Substitutions in a minibinder against a probable molybdenum cofactor guanylyltransferase

The target was a probable molybdenum cofactor guanylyltransferase from bacteria.

Target sequence: MRGDSKNTDNSQTGLHEDIIGVILAGGKSTRYGRNKALEQIQGRPLIEHVIQVMSCLFKDIMLMTNTPDEYAYLGLPMVEDIIKGLGPIGGIYTALKVMDKEAGFFLACDMPCLSRDLIRYIVSIRDDFDVVVPRVGWKIEALHGIYGKRCIRPIERNIDKGIYQVIRVFQDVSVRYVEEEEIRKFDPDLRSFLNVNSPEELRRIQDLWQNSS

Starting minibinder sequence: MAERSLRLLARIKRLIEDEKDPERRRHLVDLGRKFLDFIEKYAGASPARIREARRQLERLARS

Computed backbone of the complex, before any changes:
């Protein structure tokens, strides 16, 4: 399915309407004192690369941020965490509580090399799972995947116990792991999960971007 | 964006109505206030709609 087809029933683009795109921008500053989500690659802030991919796939997009003034120019609905200071689980929890869809596709804001085809695939295999996330070796990419509203109560129980790691919810819900061999069919170099954490990594990704053109 | 944001606010109001835990309820009220401030500042909703929405939210906060 293409993200800009005119043959959709109410979106004009063939976008998924049953899943909301959720971008997690938890206000984490970079180590060099600037907001890394606003650092540029190819003349666009990192978060705008993520938004561009999301816009090709989902009719509705929202941003989870505790610093809405920084992102107001993006023109997206923005919601602060219900409970501050919990890390990514706080944003996931808040989005699940307030969104009008039964599931969301959650993405970190610092992943400049996302694959539209991989994301489409993850949506296509969701079935009735509560969570659909990539797994590469033993590493789970918890901030690149689907979370459904049935995660809410397990998240609340963990928060009440002081447990804030996202993957600690997975033992209480149905999870579909997207394994490495499935991922590589759409993203052979595993570029989707590259995060920008330093000026050196940003430069490396810019070099990859130029060399792959 | 105004209508999508107002629909999200309506859901927050329903969450407040349904929340039995006093601490979680206070967090939801705080969220509602901050989100309404966002709508007022950035989403382009009319002042009359903002005043009515704030009136409703503060009634829920007192209950």
């Amino acid at each position: 399915m293409r993200g800009d087809s005119k043959n959709t029933d109410n979106s004009q683009t063939g976008l998924h309407e049953d899943i909301i795109g959720v971008i997690l921008a938890g206000g984490k500053s970079t180590r060099y004192g600037r907001n890394k989500a606003l650092e540029q690659i190819q003349g666009r802030p990192l978060i705008e690369h993520v938004i561009q991919v999301m816009s090709c796939l989902f009719k509705d997009i929202m941003l989870m941020t505790n610093t809405p003034d920084e992102y107001a120019y993006l023109g997206l609905p923005m919601v602060e965490d219900i409970i501050k200071g919990l890390g990514p689980i706080g944003g996931i929890y808040t989005a699940l509580k307030v969104m009008d869809k039964e599931a969301g596709f959650f993405l970190a804001c610092d992943m400049p090399c996302l694959s539209r085809d991989l994301i489409r695939y993850i949506v296509s295999i969701r079935d009735d799972f509560d969570v659909v996330v990539p797994r590469v070796g033993w590493k789970i990419e918890a901030l690149h995947g689907i979370y459904g509203k049935r995660c809410i109560r397990p998240i609340e129980r963990n928060i009440d116990k002081g447990i804030y790691q996202v993957i600690r919810v997975f033992q209480d819900v149905s999870v579909r792991y997207v394994e490495e061999e499935e991922i590589r069919k759409f993203d052979p170099d595993l570029r989707s999960f590259l995060n920008v954490n330093s000026p050196e990594e940003l430069r490396r990704i810019q070099d990859l971007w130029q060399n792959s053109s | 964006m105004a209508e999508r944001s107002l629909r999200l606010l309506a859901r927050i109001k329903r969450l407040i109505e349904d929340e039995k835990d006093p601490e979680r309820r206070r967090h939801l009220v705080d969220l509602g206030r901050k989100f309404l401030d966002f709508i007022e500042k950035y989403a382009g909703a009319s002042p009359a709609r903002i005043r009515e929405a704030r009136r409703q939210l503060e009634r829920l906060a007192r209950s």

All structures described here, and all gains, losses and neutral effects on binding, were computed rather than measured.

The first candidate carried R4N in binder helix 1, where R4 formed a salt bridge with target D60 and rested against target P77. Set against the starting design, it showed inferior predicted binding. N4 only grazed D60, and neither it nor binder F38 retained contact with P77. The short, neutral amide probably supplied neither the reach nor the charge of arginine. The starting design remained the current lead.

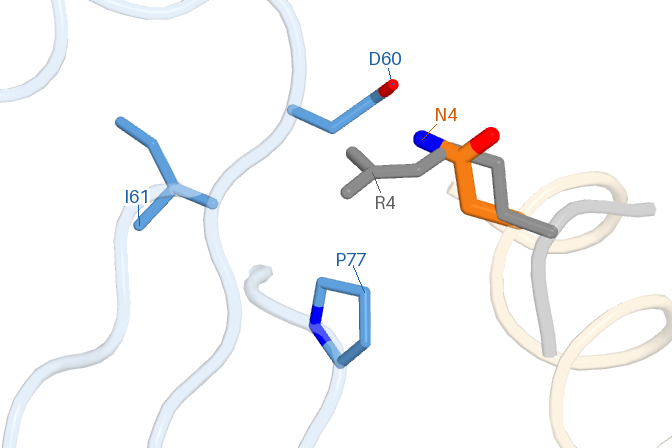
Binder substitution R4N near target D60, I61 and P77, with the old side chain in gray, the new one in orange and target residues in blue. In every panel, a dashed line is a polar contact in that particular model; the discussion ignores those that don't recur across predictions.

Y42H replaced a helix 2 tyrosine that hydrogen-bonded to target D69 and lay against both D69 and A72. Relative to the current lead, the candidate was predicted to bind better. H42 kept the hydrogen bond and the A72 contact, while binder F38 exchanged its contact with target P77 for contacts with P68 and A72. The smaller ring may have let F38 settle against this target helix without sacrificing the polar interaction. Y42H was carried forward.

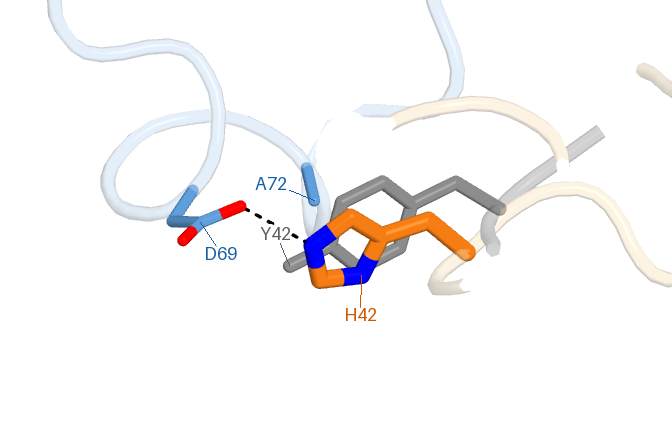
Binder substitution Y42H with target D69 and A72.

H27S modified the binder at a helix 2 histidine that lay against target I82 and I83, and the computed affinity fell. S27 made only marginal contact with I82. Serine was probably too small to cover the two hydrophobic loop residues as the imidazole ring had, and H27 was retained.

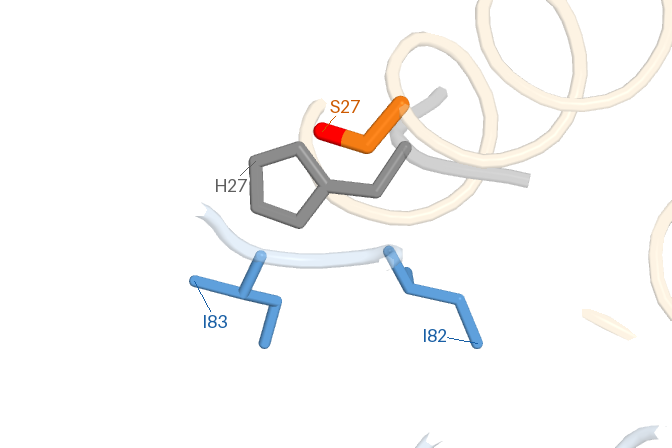
Binder substitution H27S beside target I82 and I83.

R24H altered a helix 2 arginine that leaned on target E156 and formed salt bridges with both E156 and D160. When this candidate was compared with the current lead, its predicted binding was far inferior. H24 had no persistent contact with the target. Histidine is shorter than arginine and mostly uncharged at neutral pH, so it presumably could not engage the two carboxylates, which sat a helical turn apart.

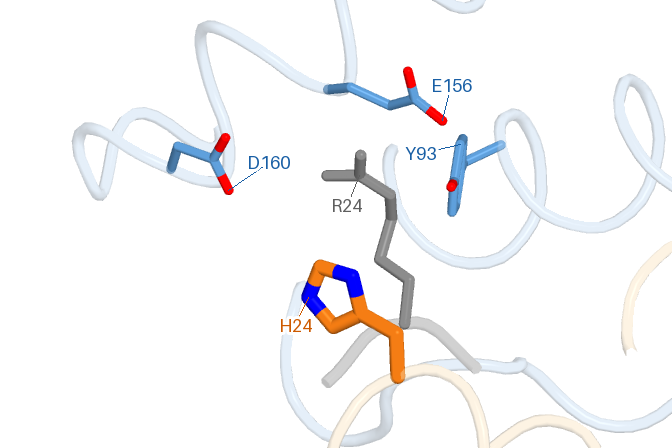
Binder substitution R24H with target Y93, E156 and D160.

L28H exchanged a helix 2 leucine that touched target I82. The candidate was expected to bind far worse than the current lead. It could not be placed reliably on the target, leaving the contacts of H28 unknown. A polar ring may have been a poor replacement for an aliphatic side chain beside I82, or may have disturbed the packing of the binder's own helices.

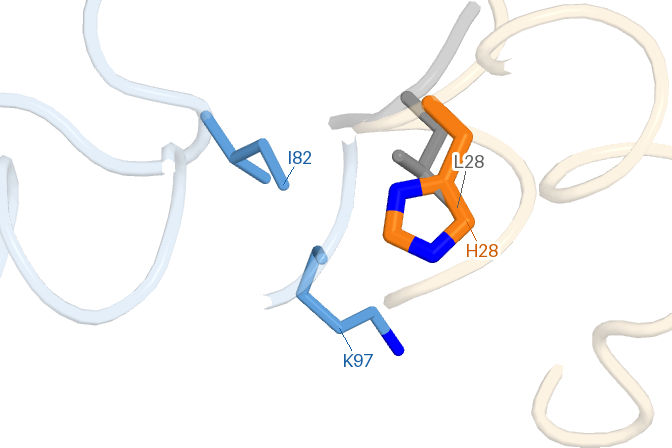
Binder substitution L28H with target I82 and K97.

With I12Y, the binder was changed at a helix 1 isoleucine that only brushed target V98 in the current lead. Predicted affinity dropped sharply, and no dependable binding geometry emerged. Loss of so slight a contact did not explain the result. I12 may instead have occupied a confined space between the binder helices and the target, with little room for an aromatic ring.

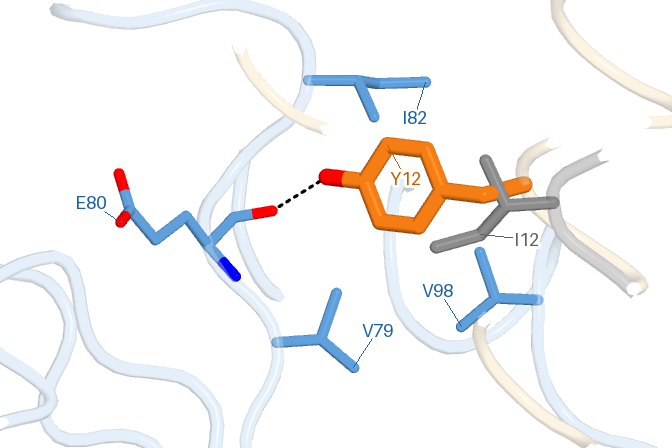
Binder substitution I12Y with target V79, E80, I82 and V98.

I12K placed a lysine at the same position, at the edge of target V98. Against the current lead, its modelled binding was far inferior, and the arrangement of the complex was again uncertain. Burying a charge without a partner is costly, so the lysine and tyrosine results together suggested a sheltered site suited to a compact hydrophobic residue. I12 was kept.

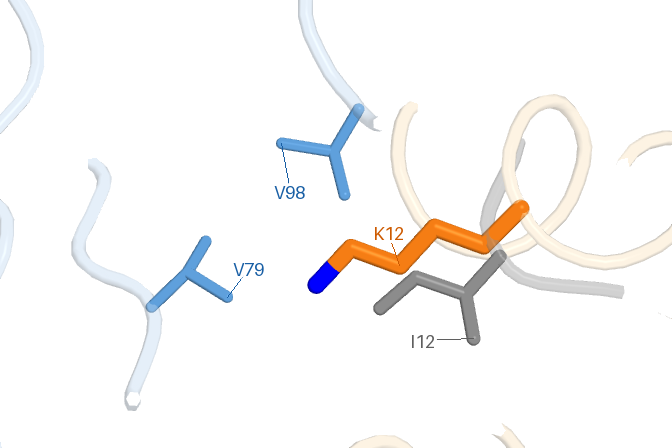
Binder substitution I12K, superimposed on the pose of the earlier design, with target V79 and V98.

K34R lengthened a basic side chain in helix 2. In the current lead, K34 sat near the similarly charged target K84 and lacked the salt bridge to target E80 seen in the starting design. The candidate was predicted to bind better than the current lead. R34 lay along E80, formed a salt bridge with it and donated a hydrogen bond to the backbone of target D81, although K84 remained close. The reach and multiple donors of the guanidinium group probably let it engage side chain and backbone together. K34R joined Y42H in the current lead.

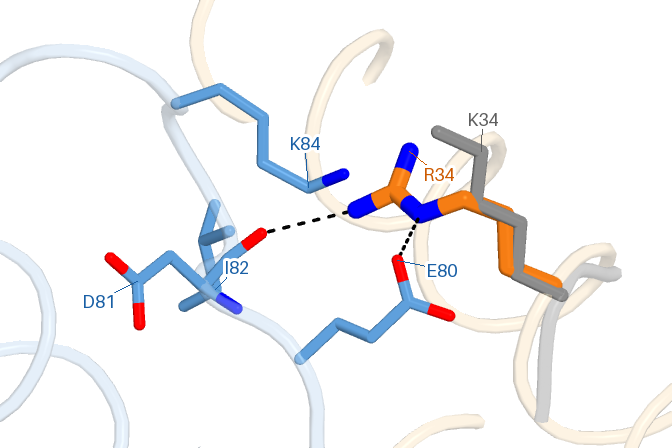
Binder substitution K34R with target E80, D81, I82 and K84.

R4Q modified binder R4, which at this stage hydrogen-bonded to the backbone of target G75 and rested on target P77. The computed affinity held steady. Q4 lost the hydrogen bond but preserved the P77 contact, which the shorter asparagine had not. Reaching the proline may therefore have mattered more than charge, although the two amides were tested in different backgrounds. The substitution was not adopted.

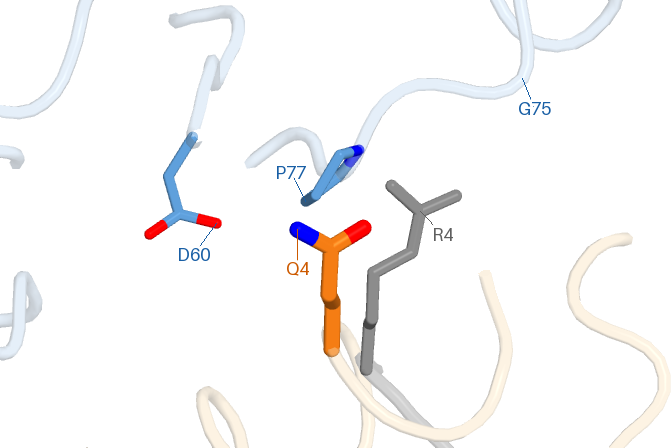
Binder substitution R4Q with target D60, G75 and P77.

L8I swapped a helix 1 leucine, in contact with target V79 and V98, for its isomer. Predicted binding was indistinguishable from that of the current lead. I8 touched both valines, suggesting that either aliphatic shape served this patch. Elsewhere, binder M1 gained contacts with target L76 and P77, and binder R4 paired with target D60, while binder E19 lost its salt bridge to target K97. These shifts brought no net benefit, and L8 was retained.

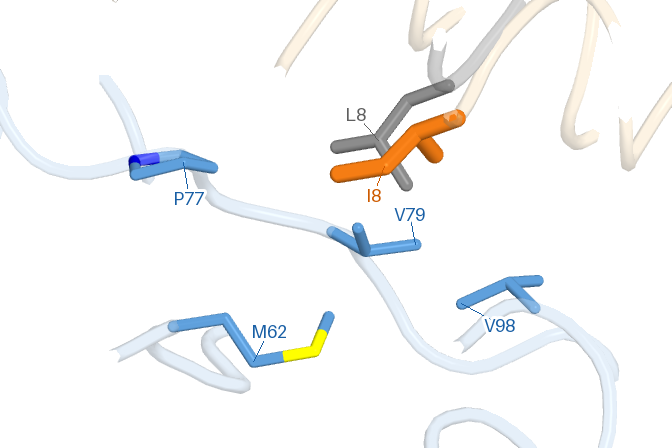
Binder substitution L8I with target M62, P77, V79 and V98.

Q56E introduced a negative charge in helix 3, at a glutamine with no lasting target contact. The candidate was expected to bind about as well as the current lead. E56 likewise stayed clear of the target, which probably accounted for the neutral result. The hydrogen bond from binder R34 to the backbone of target D81 disappeared without evident cost. The current lead was unchanged.

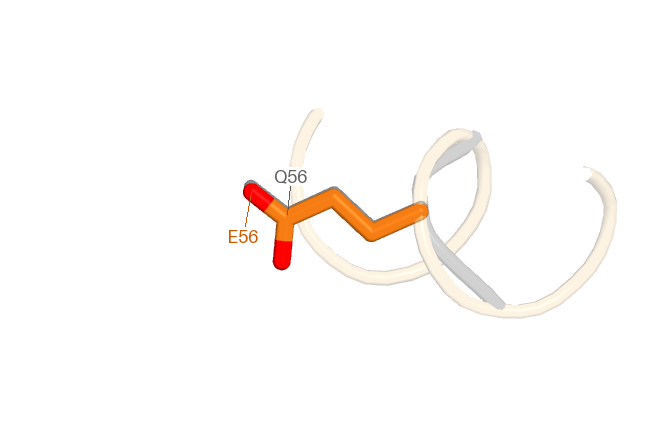
Binder substitution Q56E, with no target residue near enough to be shown.

E19D shortened an acidic residue in the loop between binder helices 1 and 2, where E19 formed a salt bridge with target K97 but also approached the acidic target E156. Modelled affinity was essentially unchanged. D19 remained near E156 and no longer paired with K97, and binder R24 lost its bridge to target D160. Neither ion pair appeared indispensable, perhaps because exposed charges are also well satisfied by water. E19 was kept.

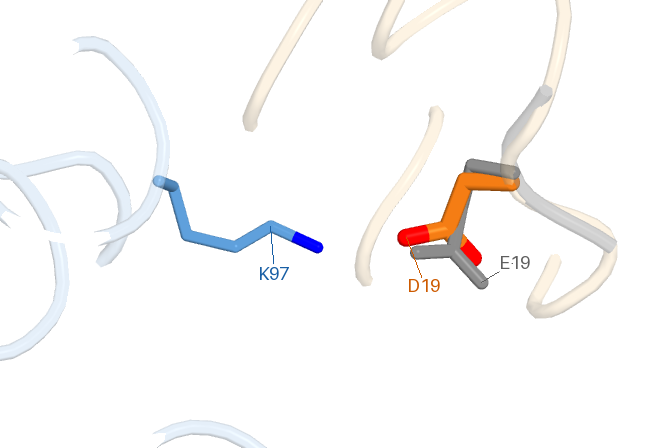
Binder substitution E19D beside target K97.

L31R replaced a leucine in the middle of helix 2 that sat against target V79 and E80. Compared with the current lead, the candidate had far inferior predicted binding. No reliable bound position was obtained, so no contacts could be assigned to R31. Despite the acidic target residues nearby, this site probably required close nonpolar packing that a long, charged side chain disrupted.

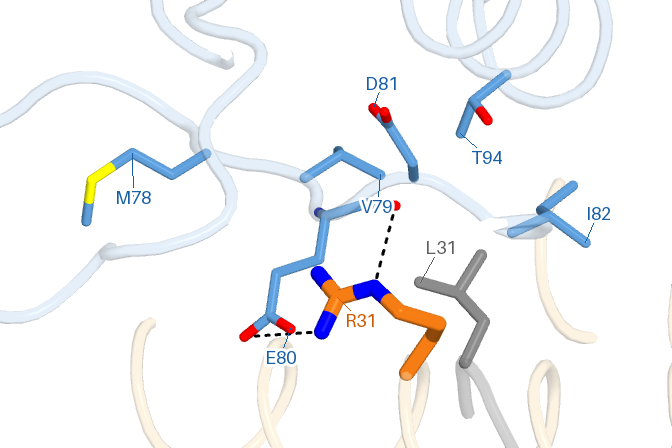
Binder substitution L31R with target M78, V79, E80, D81, I82 and T94.

R11Y changed a helix 1 arginine that lay on target V98 and close to the positive charge of target K149. Relative to the current lead, it was predicted to bind far worse. The modelled complex was too uncertain for its contacts to explain the loss. One possibility was that the flexible stem of arginine fitted over V98 where a rigid ring could not, outweighing any relief of charge repulsion.

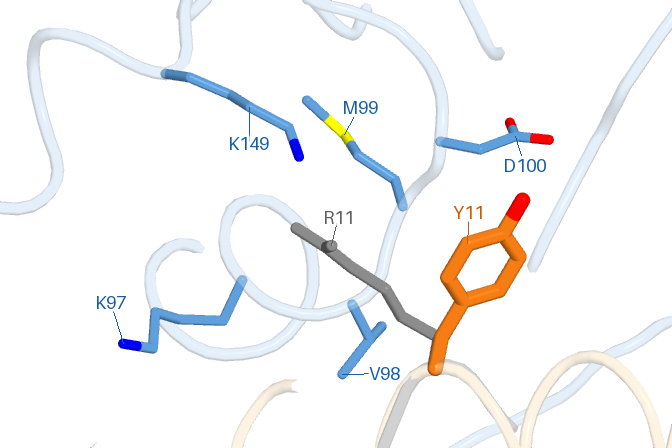
Binder substitution R11Y, superimposed on the pose of the earlier design, with target K97, V98, M99, D100 and K149.

Through F38D, the binder was altered at a helix 2 phenylalanine that contacted target P68, A72 and M78, and its computed affinity declined. D38 kept only the P68 contact and brought a negative charge close to target D69 and E80. Binder L8 also lost contact with target V79, while binder M1 gained target L76 and P77 and binder L31 gained target I82. Repulsion between carboxylates, together with the loss of nonpolar character, was a plausible cause of the decline.

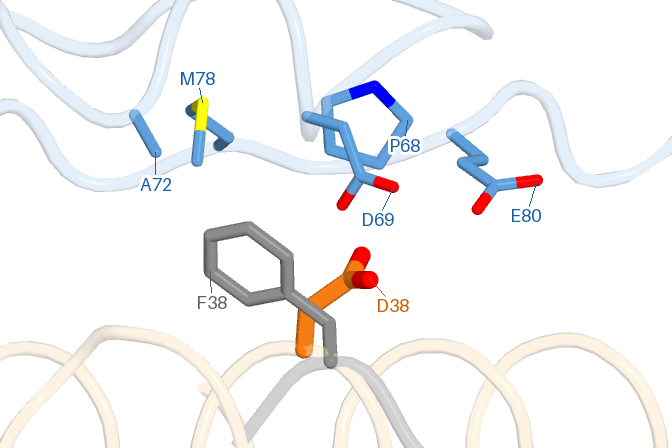
Binder substitution F38D with target P68, D69, A72, M78 and E80.

R24K conserved the charge of binder R24, which lay against target E156, bridged to E156 and D160, and sat near target R153. Set against the current lead, the candidate was inferior in predicted binding. K24 scarcely reached D160. Binder E19 moved away from target K97 and E156, and binder R11 left target K149 and paired with target D100. Taken with R24H, this suggested that positive charge alone was insufficient and that the length and broad guanidinium group of arginine suited the acidic pair. R24 was retained.

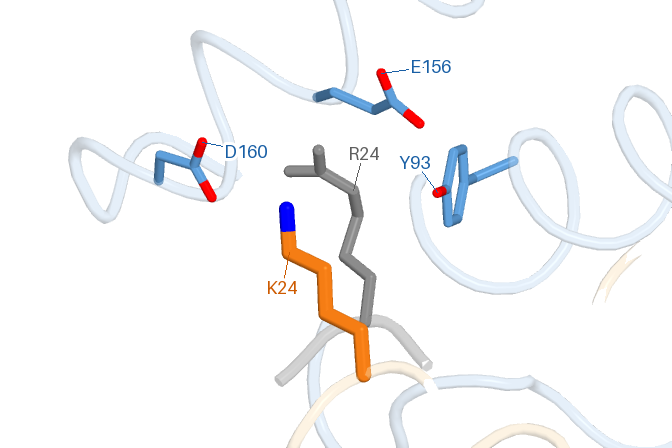
Binder substitution R24K with target Y93, E156 and D160.

F38V put a small, branched side chain in place of the binder ring that touched target P68, A72 and M78. The candidate was predicted to bind about the same as the current lead. V38 contacted only P68, and binder L31 gained a contact with target I82. Because valine gave up the same A72 and M78 contacts as aspartate without a penalty, the F38D result more likely reflected charge or polarity than the missing ring. F38V was not carried forward.

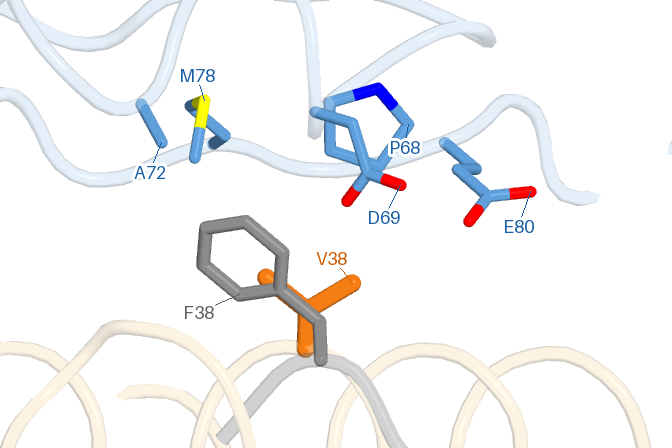
Binder substitution F38V with target P68, D69, A72, M78 and E80.

The best design overall was K34R+Y42H. It was predicted to bind far better than the starting design, and its interface was modelled with confidence. Each substitution had improved predicted binding at its own step, Y42H in the starting design and K34R in the presence of H42.

Final minibinder sequence: MAERSLRLLARIKRLIEDEKDPERRRHLVDLGRRFLDFIEKHAGASPARIREARRQLERLARS

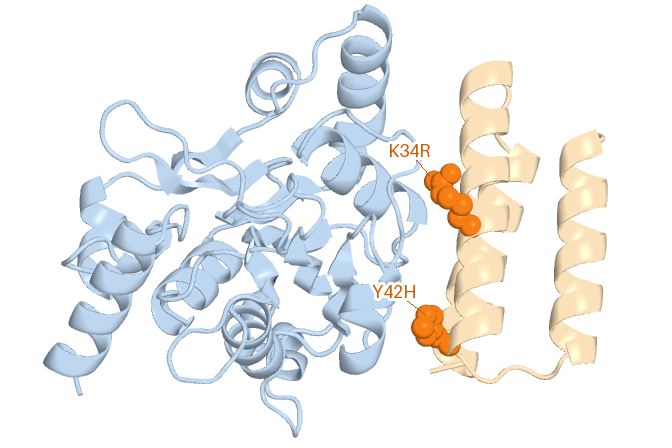
The whole final complex, with the target in pale blue, the binder in pale orange and the substituted binder side chains R34 and H42 as orange spheres.

Overall, the predictions favored a binder that used helices 1 and 2 to cover the hydrophobic target surface around V79, I82, I83 and V98. On the binder, this meant leucine at positions 28 and 31, a compact isoleucine at 12, leucine or isoleucine at 8, histidine over serine at 27 and arginine over tyrosine at 11. Around that center, they favored polar partners for the target's acidic residues: binder R24 for E156 and D160, binder R34 for E80, and binder H42 for D69. Binder position 4 accepted arginine or glutamine, both long enough to reach target P77, and position 38 accepted a large or small nonpolar residue, while positions 19 and 56 tolerated the conservative changes tried. The binder changes to avoid, on these predictions, were charged, polar or bulky replacements at 12, 28 and 31, a negative charge at 38, and side chains too short to reach their partners at 4, 24 and 27.